Target, a putative Se/S carrier protein-like domain-containing protein from bacteria: MNDVILFYSTNVALKMEKLVKAGGITAKLIPAPRHLSSDCTFALRFDRRRRAAVERILHNNEIEHAGIHPLDRF
Starting binder, a nanobody, with residues numbered sequentially along the chain: QVQLVESGGGLVQAGGSLRLSCAASGRTISTYDIAWFRQAPGKEREFVAAVNRGGDTYYADSVKGRFTISRDNAKNTVFLQMNSLKPEDTAVYYCAAIRNRGSGGPRGGIAYWGQGTQVTVSS

The two are predicted to dock like this:
């Protein structure tokens, strides 16, 4: 099961991808899913089981984002 | 509105090179960030490279050192030079125009997508 972090800007999304991967977390940068936001460009997809580690990285590095959302099926 | 048309895809042997173009019409791209994404069959569309309005460039780790993105605002076109191609680079490549947040304007997001160009890298 996967979660995504939504981002408003390219450089912030790429910074977060680098930080997450440096922490040993598998992640992929995808276009922001259309059903989650019209304002965001990128989403960083990661395993939901790593959410606590991802949240620490966001807080410790003060990463601007539009929240973390589940990637649920229809 | 803006139309984006990708070109330059094709079949190439591993180790080869291709140059993709993303030509825009309708509006100048000088106020947009431009990104390339790619999608292999059965996979989700993934980030490849981006160039912002100021000319700064960004790359996915999987392509860094092999791909070069550039923009030519006078030609209203963005290029992706792809060197040292691998079979894993096989995908449909899409360009996207990204609306930046600005004072008084809408927030960011992908405003426009191209229709894609196929890149196939044979071993």
């Amino acid at each position: 099961m996967n979660d995504v972090i939504l981002f408003y800007s390219t450089n912030v999304a790429l910074k977060m991808e680098k930080l997450v991967k440096a922490g040993g977390i598998t992640a992929k940068l995808i276009p922001a899913p259309r059903h989650l936001s019209s304002d965001c460009t990128f989403a960083l997809r990661f395993d939901r089981r790593r959410r606590a580690a991802v949240e620490r990285i966001l807080h410790n590095n003060e990463i601007e984002h539009a929240g973390i959302h589940p990637l649920d099926r229809f | 509105q803006v139309q984006l048309v990708e070109s330059g895809g094709g079949l190439v042997q591993a180790g080869g090179s291709l140059r993709l173009s993303c030509a825009a019409s309708g509006r100048t791209i000088s106020t947009y960030d431009i990104a390339w994404f790619r999608q292999a069959p059965g996979k989700e569309r993934e980030f490849v490279a981006a160039v912002n309005r100021g000319g700064d460039t960004y790359y996915a780790d999987s392509v860094k050192g092999r791909f070069t993105i550039s923009r030519d605002n006078a030609k209203n076109t963005v290029f992706l030079q792809m060197n040292s191609l691998k079979p894993e680079d096989t995908a449909v490549y899409y360009c996207a125009a990204i609306r930046n947040r600005g004072s008084g304007g809408p927030r960011g997001g992908i405003a426009y997508w191209g229709q894609g160009t196929q890149v196939t890298v044979s071993s």

No binding experiment was performed; the structures and every effect on binding described here were computed by a model.

## Round 1: tyrosine 58 to serine, arginine 101 to lysine

The complex formed by the target and the binder bearing tyrosine 58 to serine and arginine 101 to lysine was likely no different in strength from that of the reference, here the starting nanobody. In the reference, Tyr58, in the second binding loop (CDR2), packed against Thr10, Asn11 and Leu14 of the target; Ser58 kept only Leu14. Arg101, in the third loop (CDR3), lay on the target's Tyr8 and formed a salt bridge with its Glu64, whereas Lys101 made no steady contact. The binder's Ile110 gained contact with the target's Pro31, which may have offset part of the loss. The reference was kept.

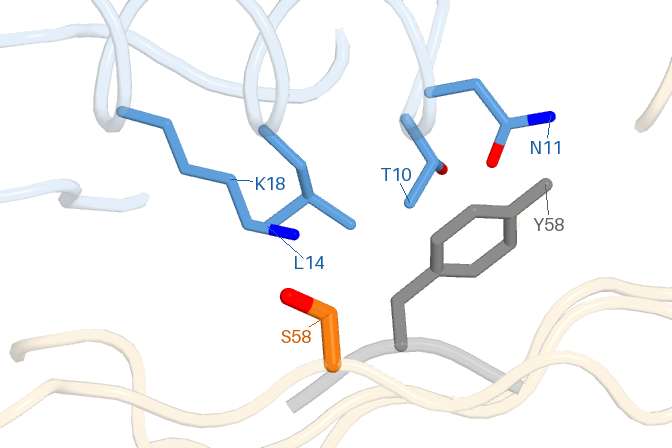
Close-up of tyrosine 58 to serine, with the old side chain in gray, the new one in orange and target residues Thr10, Asn11, Leu14 and Lys18 in blue. Here and below, any dashes link polar atoms that lie close in one sampled model; some don't hold up in repeat predictions, and the text doesn't count them.

## Round 2: isoleucine 98 to alanine

Swapping in isoleucine 98 to alanine was predicted to leave the nanobody a weaker binder of the target. Ile98, in CDR3, had packed against the target's Thr41 and Phe42, two neighbors on a strand. The model did not settle on a placement for Ala98, so its contacts cannot be read. Alanine is nonpolar too but much smaller, and probably covered less of Phe42. The mutation was not carried forward.

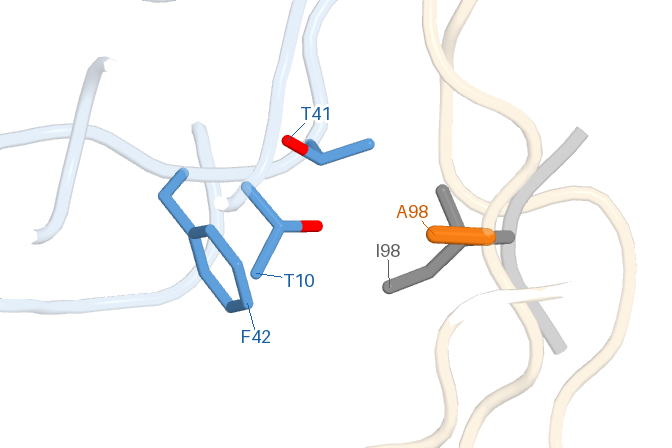
Close-up of isoleucine 98 to alanine beside target residues Thr10, Thr41 and Phe42.

## Round 3: aspartate 33 to serine, isoleucine 98 to valine

Carrying aspartate 33 to serine and isoleucine 98 to valine, the binder was predicted to attach to the target much less firmly than the reference. Asp33, in the first loop (CDR1), had only grazed the target's Thr10, while Ile98 packed on Thr41 and Phe42. Neither new side chain was placed with confidence. Valine is slightly smaller than isoleucine and may have filled the space by Phe42 less well, but the two mutations were made together and their effects cannot be separated. The reference stood.

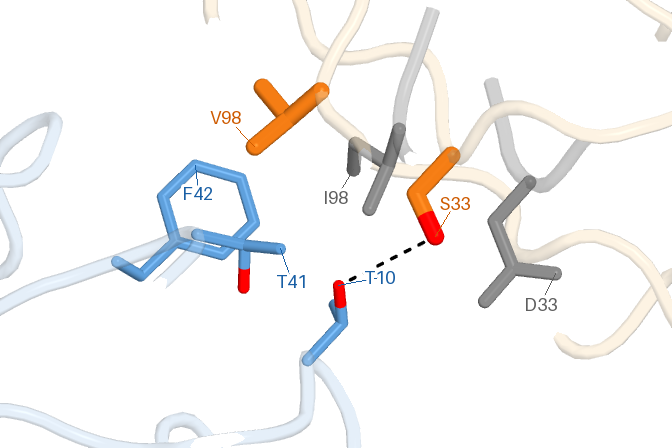
Close-up of aspartate 33 to serine and isoleucine 98 to valine, with target residues Thr10, Thr41 and Phe42.

## Round 4: tyrosine 58 to glutamine

Tyrosine 58 to glutamine, compared with the reference, was predicted to reduce affinity for the target. Tyr58 had rested on the target's Thr10, Asn11 and Leu14; where Gln58 would sit remained unclear. Glutamine lacks the aromatic ring, but so does serine, which was tolerated at this position alongside a second mutation in round 1. Loss of the ring is therefore not a sufficient explanation, and the contacts offer no better one. The reference was unchanged.

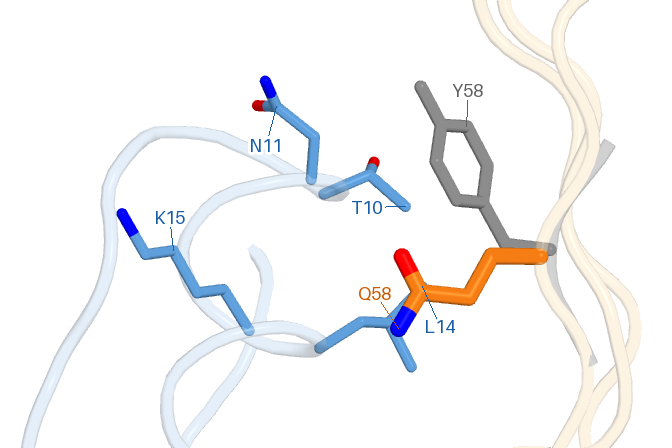
Close-up of tyrosine 58 to glutamine, laid onto the pose of the reference, with target residues Thr10, Asn11, Leu14 and Lys15.

## Round 5: glycine 108 to glutamate

After glycine 108 to glutamate, the binder was predicted to bind more loosely than the reference. Gly108, in CDR3, had joined its backbone to that of the target's Asp39 through a hydrogen bond. No reliable position emerged for Glu108, so the fate of that bond is unknown. Glutamate and Asp39 are both negatively charged, and repulsion between them is a plausible cause. Glycine was retained.

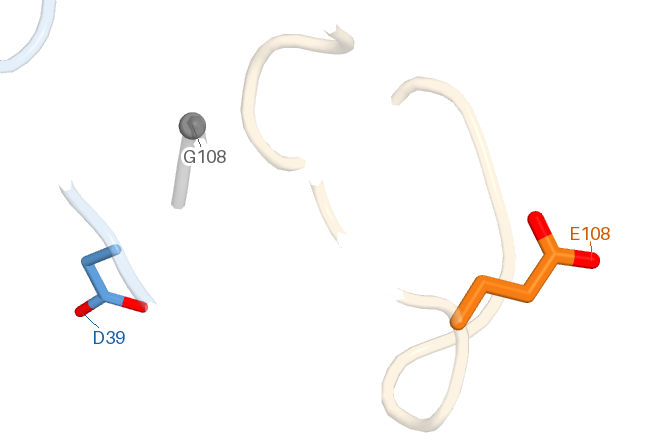
Close-up of glycine 108 to glutamate, laid onto the pose of the reference, with target residue Asp39.

## Round 6: arginine 107 to isoleucine

The complex formed by the target and the binder bearing arginine 107 to isoleucine was likely looser than with the reference. Arg107, also in CDR3, had packed against the target's Asp39. The model gave no dependable placement for Ile107. Isoleucine has no positive charge to set against the acidic Asp39, which may account for the loss. The mutation was left out.

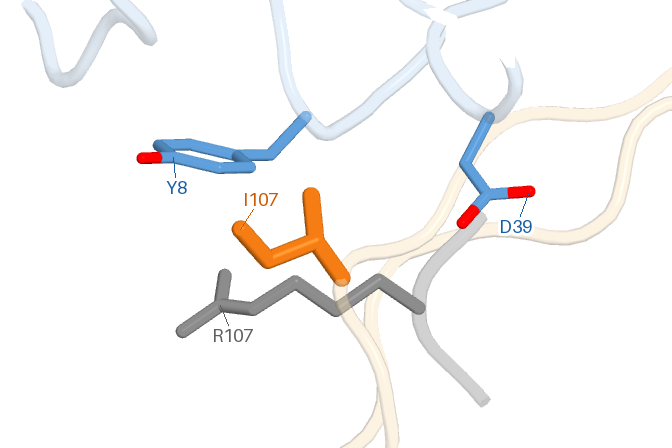
Close-up of arginine 107 to isoleucine, with target residues Tyr8 and Asp39.

## Round 7: aspartate 33 to glutamate, arginine 101 to lysine

Swapping in aspartate 33 to glutamate and arginine 101 to lysine was predicted to leave the nanobody a stronger binder of the target. Asp33 had made only slight contact with the target's Thr10; Glu33 formed a hydrogen bond to it. At the other position, Arg101 gave up its packing on Tyr8 and its salt bridge with Glu64, and Lys101 merely brushed Tyr8. Glutamate carries the same charge as aspartate on a longer side chain, which may explain its better reach, though the pair was tested only together. Both mutations entered the reference.

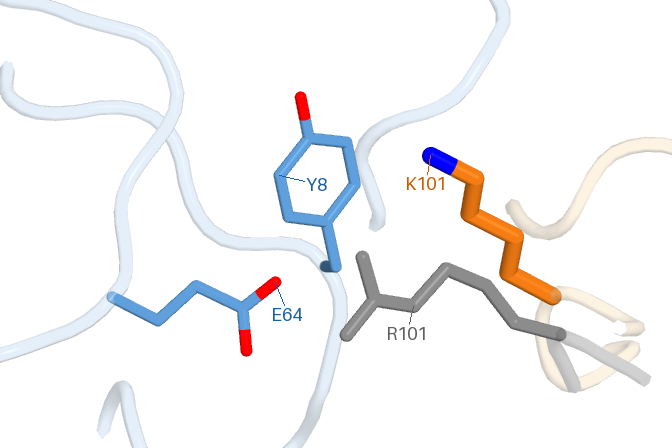
Close-up of arginine 101 to lysine, with target residues Tyr8 and Glu64.

## Round 8: alanine 50 to leucine

Carrying alanine 50 to leucine, the binder was predicted to attach to the target much more firmly than the reference. The new CDR2 side chain itself did little: Ala50 had lightly touched Thr10 of the target, and Leu50 lightly touched Thr10 and Leu14. The larger changes lay in CDR3, where Ile98 now packed on Thr10, and Asn100 packed on Ser9 and hydrogen-bonded to the backbone of Thr10. Arg107 lost its contact with Asp39. The bulkier nonpolar side chain may have favored this rearrangement. Leu50 joined the reference.

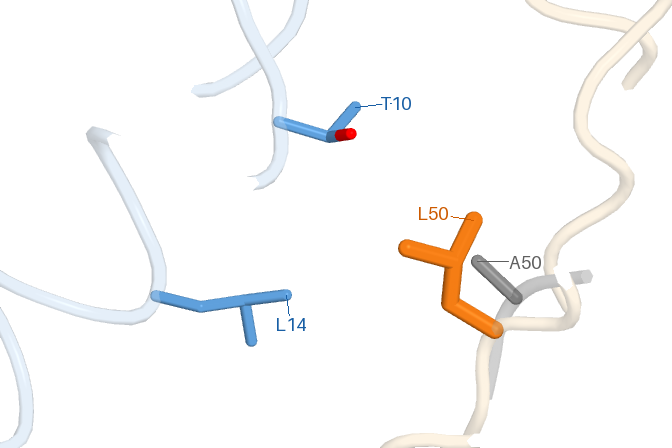
Close-up of alanine 50 to leucine, with target residues Thr10 and Leu14.

## Round 9: isoleucine 98 to methionine, lysine 101 to glutamine

Isoleucine 98 to methionine and lysine 101 to glutamine, compared with the reference, were together predicted to reduce affinity for the target greatly. Met98 kept all of Ile98's contacts, with Thr10, Thr41 and Phe42. Lys101 had by now packed on the target's Tyr8 and Asp39 and formed a salt bridge with Asp39; Gln101 only skimmed Ser9. Asn100 also lost its hydrogen bond to the Thr10 backbone, and the binder's Glu46 its packing on the target's Lys28, despite new contacts from Gly109 to Asp39 and from Ile110 to Thr41. Glutamine is uncharged and cannot replace the salt bridge, a likely contributor. Neither mutation was kept.

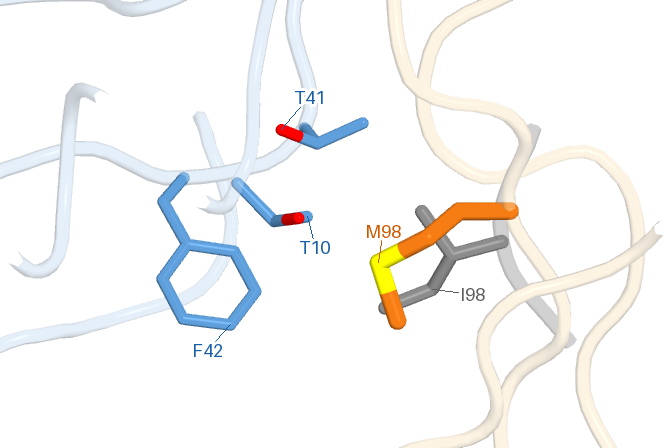
Close-up of isoleucine 98 to methionine, with target residues Thr10, Thr41 and Phe42.

## Round 10: asparagine 100 to serine, glycine 108 to proline

After asparagine 100 to serine and glycine 108 to proline, the binder was predicted to bind more tightly than the reference. Ser100 preserved the packing on Ser9 and the hydrogen bond to the Thr10 backbone, and added another hydrogen bond to Thr10. Pro108 packed on the target's Asp39, which Gly108 had barely met. Nearby, Lys101 exchanged its salt bridge with Asp39 for one with Glu64 and gained a backbone hydrogen bond with Tyr8, while Ile110 packed on Thr41. Proline offers more surface than glycine, which may have helped at Asp39, but the gain belongs to the pair. Both mutations were carried forward.

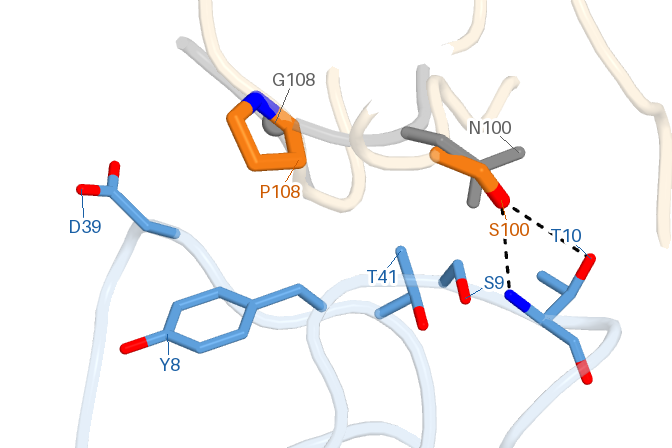
Close-up of asparagine 100 to serine and glycine 108 to proline, with target residues Tyr8, Ser9, Thr10, Asp39 and Thr41.

## Round 11: glutamate 33 to tyrosine, tyrosine 58 to phenylalanine

The complex formed by the target and the binder bearing glutamate 33 to tyrosine and tyrosine 58 to phenylalanine was likely much looser than with the reference. Glu33 had packed on Thr10 of the target and hydrogen-bonded to it, and Tyr58 had packed on Leu14. Neither replacement could be placed reliably. Tyrosine is considerably bulkier than glutamate and may have fitted poorly beside Thr10, but the share of each mutation is unknown. The reference stayed in place.

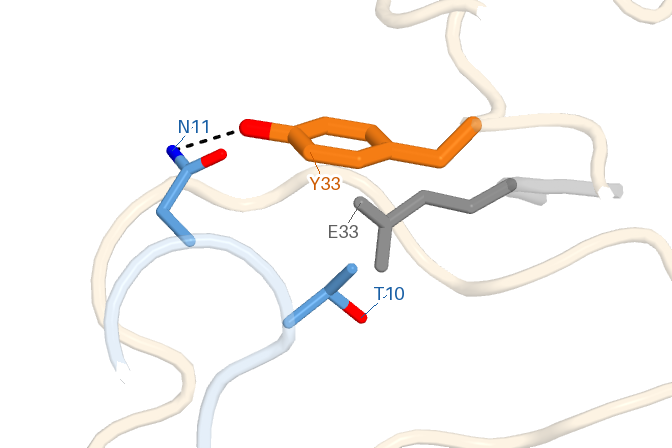
Close-up of glutamate 33 to tyrosine, with target residues Thr10 and Asn11.

## Round 12: isoleucine 110 to leucine

Swapping in isoleucine 110 to leucine was predicted to leave the nanobody a much weaker binder of the target. Ile110, in CDR3, had packed on the target's Pro31 and Thr41; Leu110 made only a passing contact with Ser38. Ser100 lost its packing on Ser9 and both hydrogen bonds to Thr10. The two side chains are equally large and both nonpolar, so the difference probably lay in their shape. Isoleucine was retained.

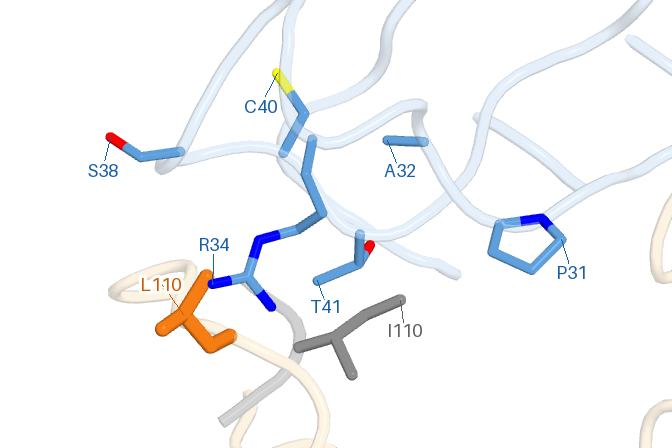
Close-up of isoleucine 110 to leucine, with target residues Pro31, Ala32, Arg34, Ser38, Cys40 and Thr41.

## Round 13: isoleucine 98 to leucine

Carrying isoleucine 98 to leucine, the binder was predicted to attach to the target far less firmly than the reference. Ile98 had packed on Thr10, Thr41 and Phe42; Leu98 held on to Phe42 alone, and Ser100 no longer packed on Ser9. Size and polarity were again matched, which suggests that the branching of the side chain mattered. The reference kept Ile98.

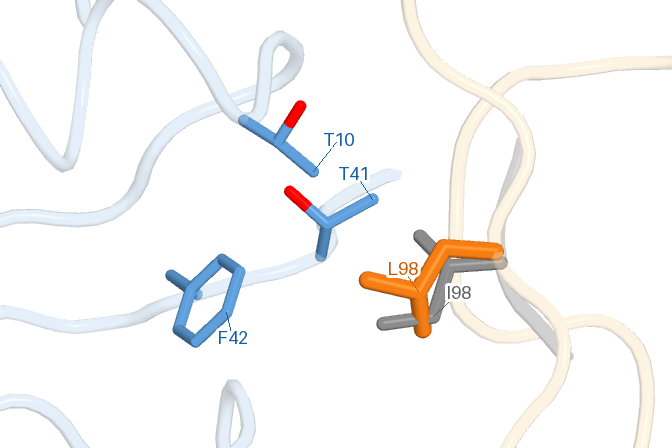
Close-up of isoleucine 98 to leucine, with target residues Thr10, Thr41 and Phe42.

## Round 14: leucine 50 to isoleucine, proline 108 to isoleucine

Leucine 50 to isoleucine and proline 108 to isoleucine, compared with the reference, were together predicted to reduce affinity for the target greatly. Ile50 packed on Thr10, a firmer contact than Leu50 had made. Ile108 replaced Pro108's packing on Asp39 with faint touches to Tyr8, Ser38, Asp39 and Thr41. Ser100 lost its packing on Ser9 and both hydrogen bonds to Thr10, a likely part of the cost, though which mutation caused this cannot be told. Neither was adopted.

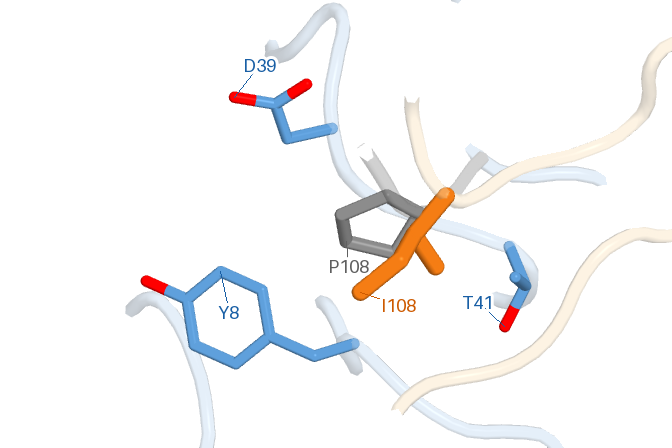
Close-up of proline 108 to isoleucine, with target residues Tyr8, Asp39 and Thr41.

## Round 15: glycine 109 to arginine

After glycine 109 to arginine, the binder was predicted to bind much more loosely than the reference. Yet Arg109 gained contacts of its own: a hydrogen bond to the backbone of the target's Tyr8, a backbone hydrogen bond with Ser38, and packing on Asp39, Cys40 and Thr41. Gly109 had only grazed this stretch. Elsewhere, Glu33 and Ile98 stopped packing on Thr10, and Ser100 on Ser9. The large arginine may have gained its place at the expense of these contacts. Glycine was kept.

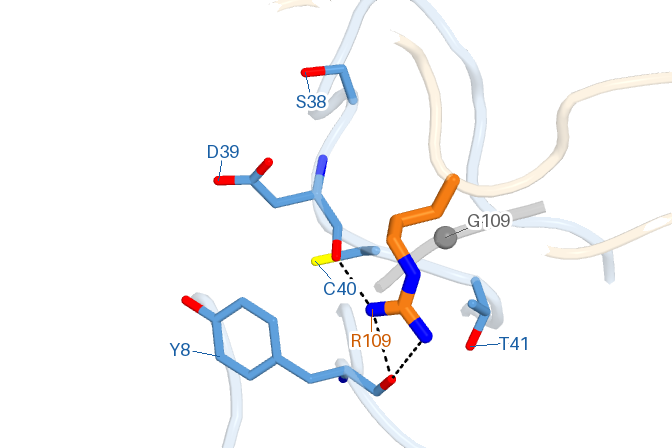
Close-up of glycine 109 to arginine, with target residues Tyr8, Ser38, Asp39, Cys40 and Thr41.

## Round 16: glutamate 33 to asparagine, proline 108 to phenylalanine

The complex formed by the target and the binder bearing glutamate 33 to asparagine and proline 108 to phenylalanine was likely much looser than with the reference. Glu33 had packed on and hydrogen-bonded to Thr10, and Pro108 had packed on Asp39. The positions of both new side chains were uncertain. Asparagine is shorter than glutamate and may not have reached Thr10 as well, but the pair leaves the cause open. The reference did not change.

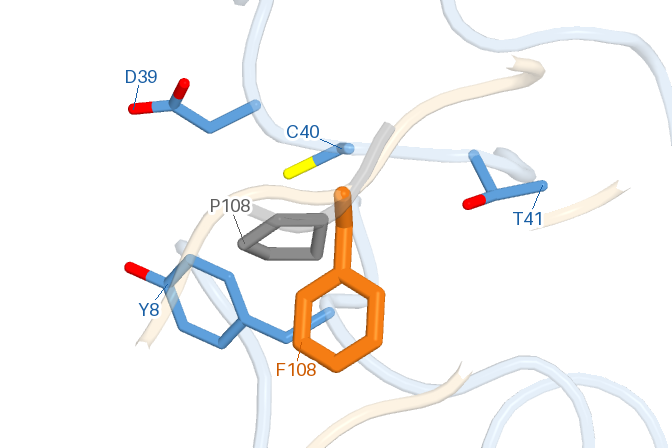
Close-up of proline 108 to phenylalanine, with target residues Tyr8, Asp39, Cys40 and Thr41.

## Final design

The best design was the reference set in round 10. It differed from the starting nanobody by aspartate 33 to glutamate, alanine 50 to leucine, asparagine 100 to serine, arginine 101 to lysine and glycine 108 to proline, and was predicted to bind much more tightly.

Final binder: QVQLVESGGGLVQAGGSLRLSCAASGRTISTYEIAWFRQAPGKEREFVALVNRGGDTYYADSVKGRFTISRDNAKNTVFLQMNSLKPEDTAVYYCAAIRSKGSGGPRPGIAYWGQGTQVTVSS

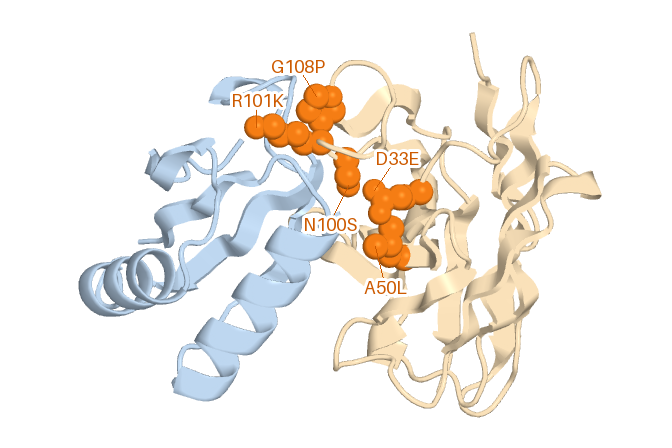
The whole final complex, with the target in pale blue, the binder in pale orange and the side chains that differ from the start shown as orange spheres.

## What this target wants from a binder

The predictions favored a nonpolar core framed by polar and charged contacts. Binder residues Phe37, Phe47 and Trp113 covered the target's Leu14, Leu29, Pro31 and Phe42, while binder Glu44 and Glu46 paired with target Arg45 and Lys28. These framework positions were never mutated, so their importance is inferred from contacts alone.

In CDR3, positions 98 and 110 favored isoleucine. Leucine was predicted to be much worse at either, and alanine worse at 98; valine and methionine at 98 failed only in company with other mutations. Position 50 favored leucine over alanine by a wide margin.

Around Thr10, the predictions favored glutamate at 33 and a small polar residue at 100, although both arrived in pairs. A positive charge at 101 could pair with Glu64 or Asp39, and the uncharged glutamine appeared only in a losing pair. Near Asp39, an added negative charge at 108 was unfavorable, and proline there did well beside Ser100. Arginine at 107 was preferred to isoleucine in the starting design, and glycine at 109 to the bulky arginine. Position 58 is less settled: tyrosine outperformed glutamine, but serine was tolerated in a pair.

The main thing to avoid, by these predictions, is disturbing CDR3, since several losing mutations also cost contacts with Ser9 and Thr10 made by other residues.